A binder for this site on an Rrf2 family transcriptional regulator from Corynebacterium has to cover two different kinds of surface. One is largely helical, with charged side chains set among nonpolar ones. The other is a long, proline-rich stretch near the C-terminus that offers mostly small hydrophobic patches and exposed backbone.

Target sequence: MQLRTFSDLGMRSLLVLGELPDDTRMTISQLSRALNASENHVAKVVAKLADLGVVLAIRGRNGGVSIAPEALDKGVGDLMRQLEGPDEVVDCEGSQECPLVPRDCELRRQLVVAQDAFYDSLNRNTVRSLLERTIPRSALDGPVGPRPIGLPAMPER

The starting design is a 67-residue minibinder with three helices: SSDYYFYRILLRRAVARIKADPGNEAAWDELEALLAEAERELSEEDFDELVRFVEWTYKNPNAGGGQ

Modelled complex:
């Protein structure tokens, strides 16, 4: 199963913004650079995430995009379903006799069951739990020693 | 500042790529370019902190994320 590019970019945007301290923001340009995606695509994704209430977009010179605090506790499957859109549940379209096409209806039912299982599996994680598994807490806290070590020399090309 | 954390995220990823493949020239080039950019854009204090973070990330076997 392959996720839509929009949904993938949406989740990656939330994960990048979730790495920031509270009330820290990124511009669309910074976020686009962090995601290696066009500003146009990121702007559309941010607009959708803001509509879902999981990011805050602030205009102006000191503006930017930040994760909404409540977004961290949302299930990944629920977010992914919202980003993928409603196309996945279809009544027997255009048929008053949806039950009267038994094989197509049964296959459709089984596909819905499988799709729900996919999102249910993703819901075993919240945005917060994904961040914690991806970025160890020690990496978020920064240096623990008083002495920096010089960076290694770049190897010969 | 918010610029500091922007560079921190990008540099953490570059270091992770280097640790996964020390011969990755693109990752080394990105690290050098980001540090040069951050030095121009950040205050001396923020840049010094960023360098300490990068060195710590490189040295710490549990740092770097993106496993």

All structures here are computed, and each change in binding is a model's prediction about the interface, not a measurement. At the start, binder helix 1 lies mainly against the target's E19 to A34 region, while helices 2 and 3 meet mainly the C-terminal stretch. Each step makes two edits to the best design so far and is compared with that design.

Step 1 makes E37D and V54S. Binder E37 in helix 2 forms a salt bridge with target R33, and V54 in helix 3 grazes target L151. The variant shows reduced predicted binding and is set aside. D37 keeps the bridge and S54 still grazes L151, while binder E55 gains a hydrogen bond to the target G150 backbone and binder K59 leaves target I149. These contacts do not clearly explain the decline.

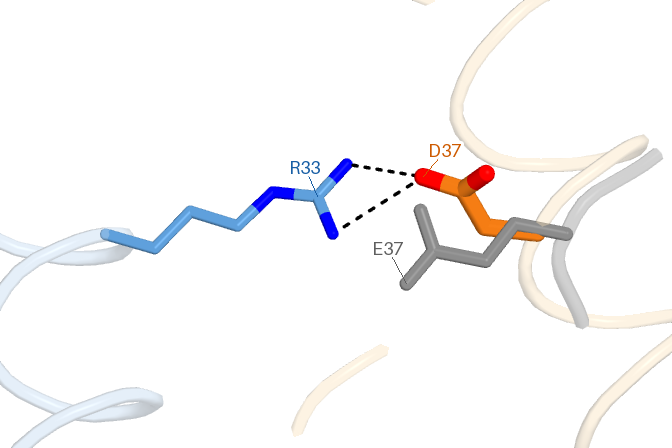
Binder edit E37D beside target R33, with the old side chain in gray, the new one in orange and target residues in blue. Here and below, any dashes link polar atoms that lie close in one sampled model; the text follows the consensus of the predictions, so the two can differ.

Step 2 makes R12K and A63R. Binder R12 in helix 1 pairs with target E19 and rests against I135, while A63 in the tail loop only brushes target A139. With these edits, binding is predicted to weaken, so neither is kept. K12 retains the salt bridge but loses I135, and R63 finds no stable partner. Charge alone may be insufficient at position 12, although R63 could also be responsible.

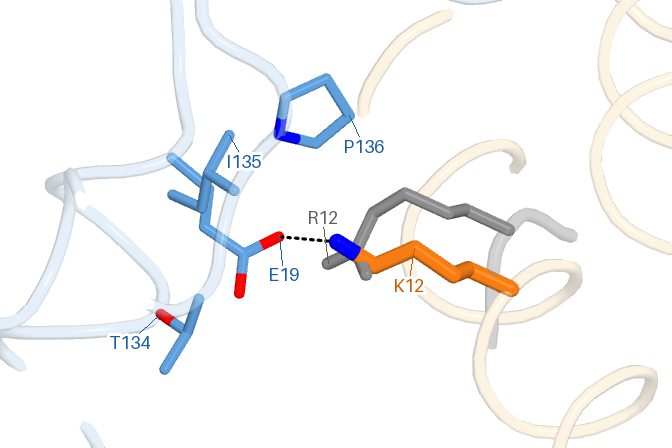
Binder edit R12K with target E19, T134, I135 and P136.

Step 3 replaces the same arginine, the partner of target E19 and I135, through R12F. It adds F53L in helix 3, where the phenylalanine lightly touches target A139, G142 and P143. The variant is predicted to bind far worse and is dropped. F12 holds no lasting contact, L53 only skims target L140, and binder I9 comes away from E19. Leaving that carboxylate without its cationic partner is a plausible cause.

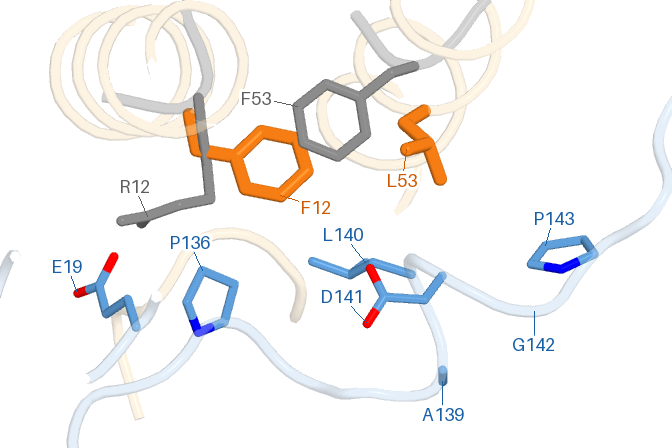
Binder edits F53L and R12F with target E19, P136 and A139 to P143.

Step 4 pairs R12W, again at the E19 salt bridge, with N62S, at a loop residue in marginal contact with target P136 and S138. Relative to the best design so far, the modelled association is much weaker, and the pair is rejected. The binder cannot be placed reliably, so its new contacts are unknown. All three replacements of R12 accompany a decline, which suggests that arginine's combination of charge and reach matters, though none is tested alone.

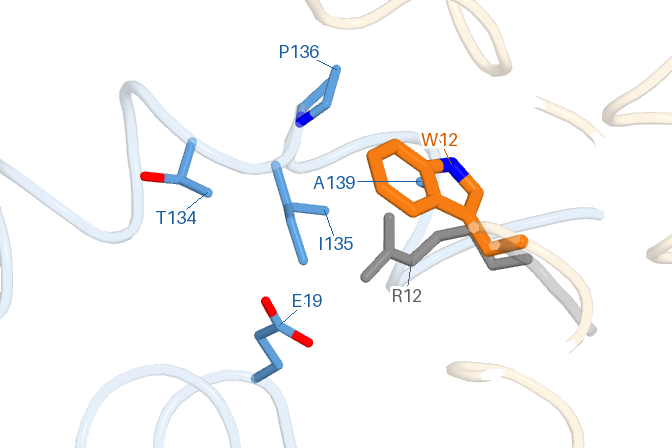
Binder edit R12W with target E19, T134, I135, P136 and A139.

Step 5 makes R13Q and A63L. Binder R13 in helix 1 donates a hydrogen bond to the backbone of target A34, and A63 lies at the edge of target A139. The prediction is enhanced binding, and both edits are carried forward. Q13 preserves the hydrogen bond without a charge, and L63 settles against target P136 and A139, although binder K59 loses target I149. Leucine probably suits this nonpolar patch better than the small alanine or the charged arginine of step 2, but Q13 may share the credit.

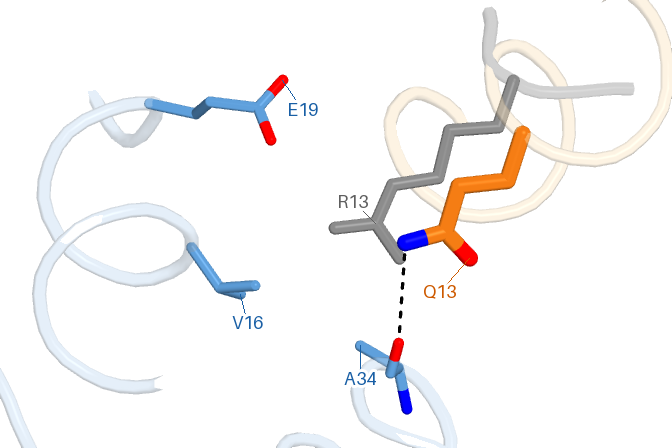
Binder edit R13Q with target V16, E19 and A34.

Step 6 makes Y5F and E37W. Binder Y5 in helix 1 sits against target P21 and T24, and E37 pairs with target R33. The expected effect on affinity is strongly detrimental, and the edits are discarded. No dependable binding arrangement emerges. Tryptophan cannot supply the negative charge that complements R33, which seems a larger disturbance than removing a tyrosine hydroxyl, but the two effects are not separated.

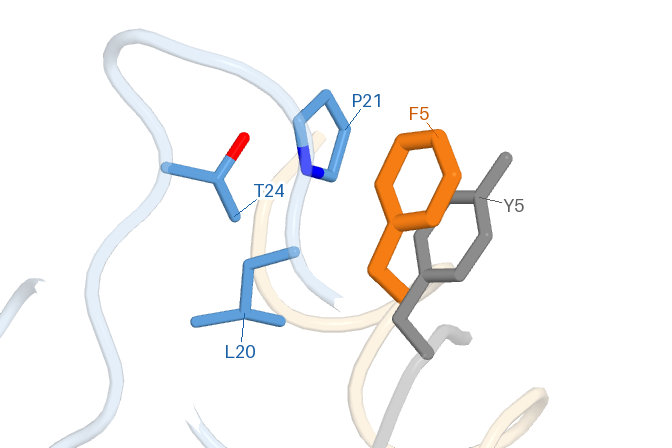
Binder edit Y5F with target L20, P21 and T24.

Step 7 makes F6I and L10M in helix 1. Binder F6 covers target M26, Q30 and R33, and L10 lies on target R33 and A34. The variant shows essentially unchanged predicted binding and is not adopted. The binder shifts, with I6 meeting T24, M26 and Q30, and M10 spanning Q30, R33 and A34. Binder D3 and Q13 lose their hydrogen bonds, while binder R17 takes over the bond to the A34 backbone. This face appears to accept other hydrophobic side chains by trading contacts.

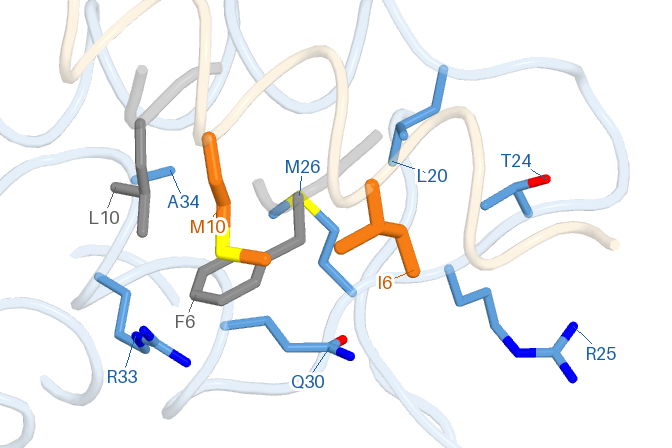
Binder edits F6I and L10M with target L20, T24 to M26, Q30, R33 and A34.

Step 8 makes E37S, at the partner of target R33, and W56Y in helix 3, where the tryptophan rests on target S138 and A139. If these edits are introduced, binding is expected to fall sharply, so they are left out. S37 has no persistent contact, whereas Y56 lies against target A139, G142 and P143, and binder R8 gains packing with target L140. The missing salt bridge is the likelier cause, in line with step 6.

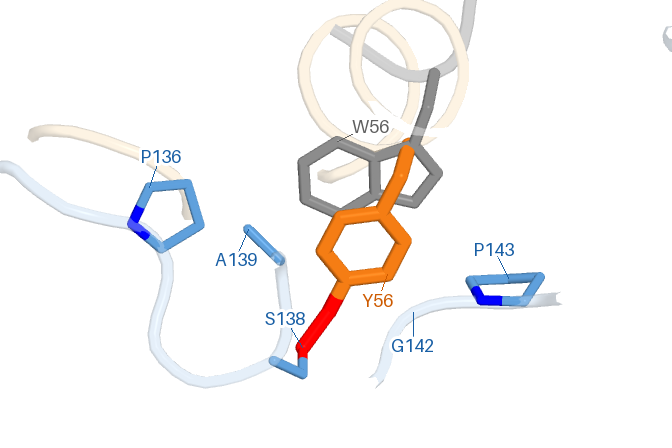
Binder edit W56Y with target P136, S138, A139, G142 and P143.

Step 9 makes I9K and Q13Y in helix 1. Binder I9 contacts target E19 and L20, and Q13 bonds to the target A34 backbone. The variant is computed to bind far worse and is not retained. Its position on the target is uncertain. Lysine may bring charge into a partly nonpolar contact despite the nearby E19, or tyrosine may be too bulky for the place glutamine fills.

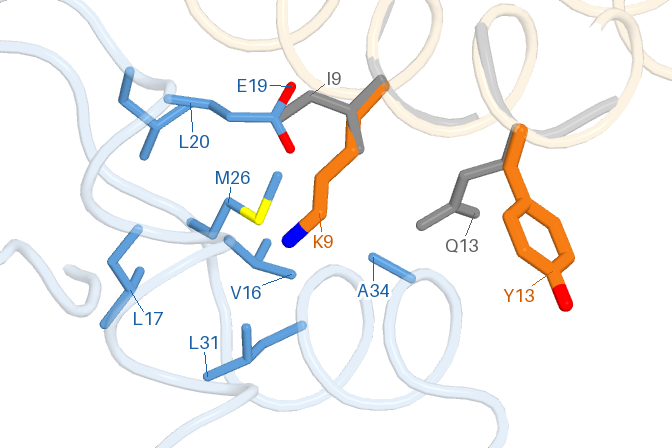
Binder edits I9K and Q13Y, overlaid on the earlier design's pose, with target V16, L17, E19, L20, M26, L31 and A34.

Step 10 combines L35H with W56Y. Binder L35 in helix 2 contacts target L151, and W56 contacts target S138 and A139. The pair strengthens the predicted association and enters the best design so far. H35 stays on L151, and Y56 meets A139 and P143. Binder R12 adds packing against target E19 and binder F53 against target L140, while binder R8 loses a hydrogen bond to the A139 backbone. The smaller ring at position 56 may let neighboring residues seat more closely, though H35 could contribute. Because W56Y is compatible with a gain here, E37S becomes the stronger suspect for step 8.

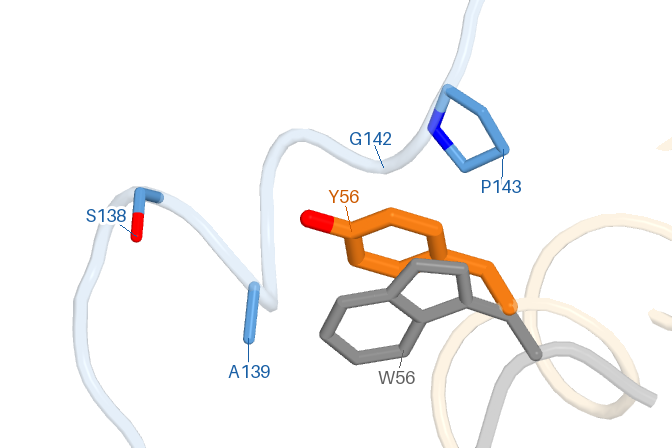
Binder edit W56Y with target S138, A139, G142 and P143.

Step 11 makes D29P in helix 2 and T57Y in helix 3. At this stage neither original residue has a consistent target contact. The model calls for improved binding, and both edits are kept. P29 remains without a partner, but Y57 reaches target I135. Binder L31 also gains target M154 and P155, while binder R8 comes near the like-charged target R137. The aromatic ring probably covers nonpolar surface that threonine cannot reach, although proline could help indirectly by altering helix 2.

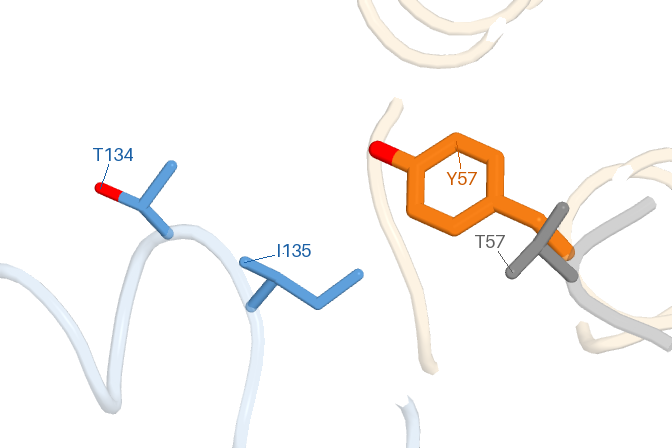
Binder edit T57Y with target T134 and I135.

Step 12 makes R8L and L31M. Binder R8 in helix 1, though close to target R137, both lies along target L140 and hydrogen-bonds to its backbone. Binder L31 in helix 2 contacts target M154 and P155. The predicted effect on affinity is a large loss, and the variant is dropped. L8 makes no sustained contact and M31 keeps only M154. The binder moves, losing packing from its I9 to target V16, R12 to E19, and F53 to I135. The grip on L140 may be worth more than relief from charge repulsion.

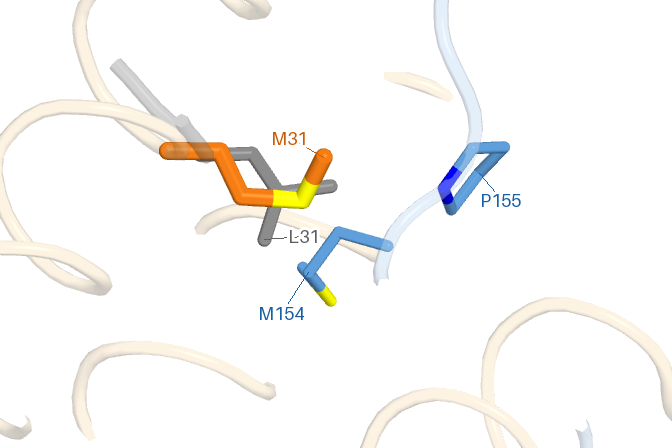
Binder edit L31M with target M154 and P155.

Step 13 changes the same L140-binding arginine through R8T and adds E32K in helix 2, where the glutamate lies against target M154. The variant shows greatly reduced predicted binding and is also set aside. Neither new residue holds the target. The binder again shifts, and although its W28 gains target A153, its I9 leaves target V16, E19 and L20. Two replacements of R8 with different accompanying edits both disturb helix 1, suggesting that this arginine anchors it.

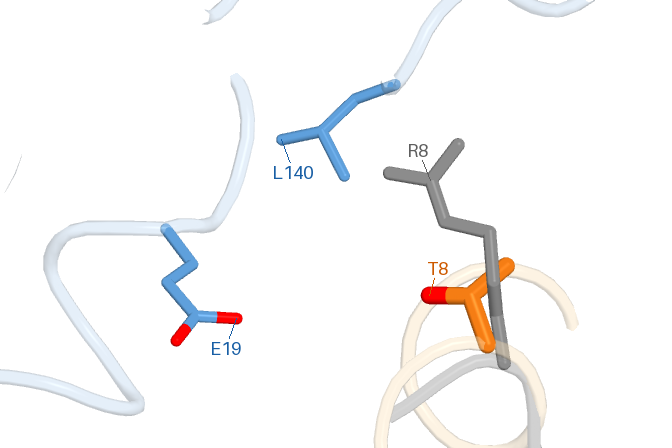
Binder edit R8T with target E19 and L140.

Step 14 makes E49L and R52K in helix 3. Binder E49 has no regular partner, and R52 stretches across target V144, R147 and P148. With these edits, binding is expected to stay about the same, and the best design so far stands. L49 and K52 both touch V144, but position 52 gives up R147 and P148, and binder L31 loses target P155. Binder R8 also moves away from target R137. The gains and losses may roughly cancel.

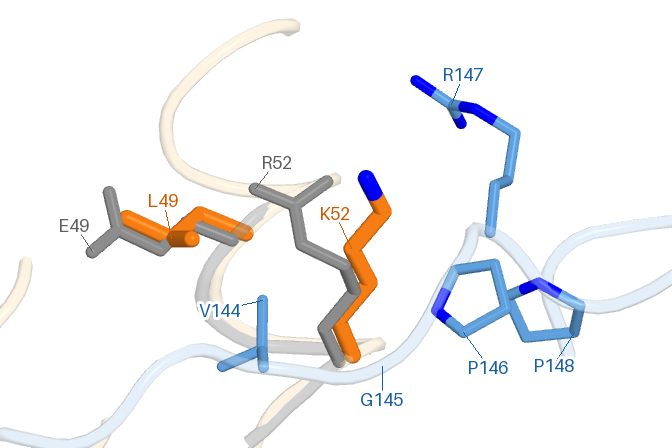
Binder edits R52K and E49L with target V144 to P148.

Step 15 makes H35N and F47V. Binder H35 now contacts target P152 and M154, and F47 in helix 3 also contacts P152. The variant is predicted to bind about as well and is not carried forward. N35 meets target L151, and V47 falls out of contact. Binder W28 trades target R157 for P152, A153 and M154, while binder L31 loses M154 and P155. The target's tail seems able to repack around smaller side chains.

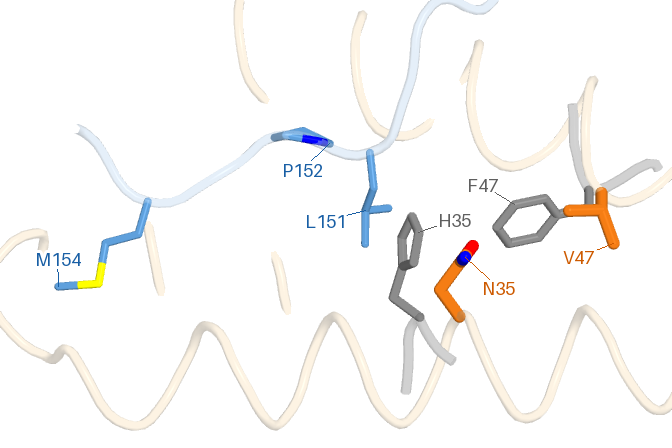
Binder edits H35N and F47V with target L151, P152 and M154.

Step 16 makes D3S and L10F in helix 1. Binder D3 hydrogen-bonds to target Q30, and L10 rests on target R33 and A34. The modelled association weakens markedly, so the edits are rejected. The prediction yields no trustworthy arrangement of the complex. Step 7 tolerates both a flexible methionine at position 10 and the loss of the D3 bond, so crowding by the rigid phenyl ring is a reasonable but unproven explanation.

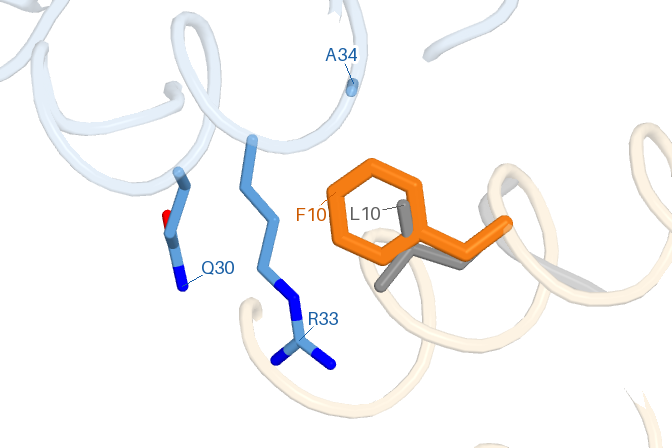
Binder edit L10F, overlaid on the earlier design's pose, with target Q30, R33 and A34.

The best design overall comes from step 11 and carries R13Q, D29P, L35H, W56Y, T57Y and A63L. Its interface is modelled with confidence, and it is predicted to bind far better than the start.

Final sequence: SSDYYFYRILLRQAVARIKADPGNEAAWPELEALHAEAERELSEEDFDELVRFVEYYYKNPNLGGGQ

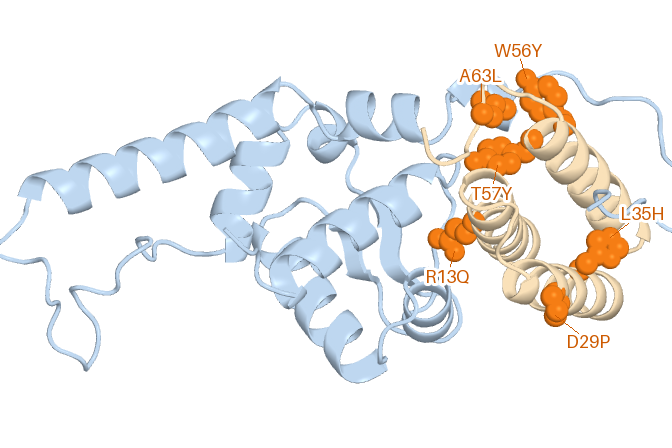
The whole final complex, with the target in pale blue, the binder in pale orange and side chains that differ from the start as orange spheres.

The predictions favor a binder that keeps arginine at position 8 for target L140, arginine at position 12 for target E19 and I135, and glutamate at position 37 for target R33. On helix 1, they also favor hydrophobic side chains at positions 6, 9 and 10 and a hydrogen-bond donor such as glutamine at position 13. Around target I135 to L140, they favor nonpolar coverage from binder F53, Y56, Y57 and L63. Contacts farther along the target's tail, from binder positions 35, 47 and 52, appear more interchangeable.

The predictions disfavor replacing R8 or R12, even with lysine at 12, and removing the acid at 37. Lysine at 9, arginine at 63 and aromatic rings at 10 or 13 also occur only in variants predicted to bind worse. Because every edit is made in a pair, these single-position preferences remain inferences.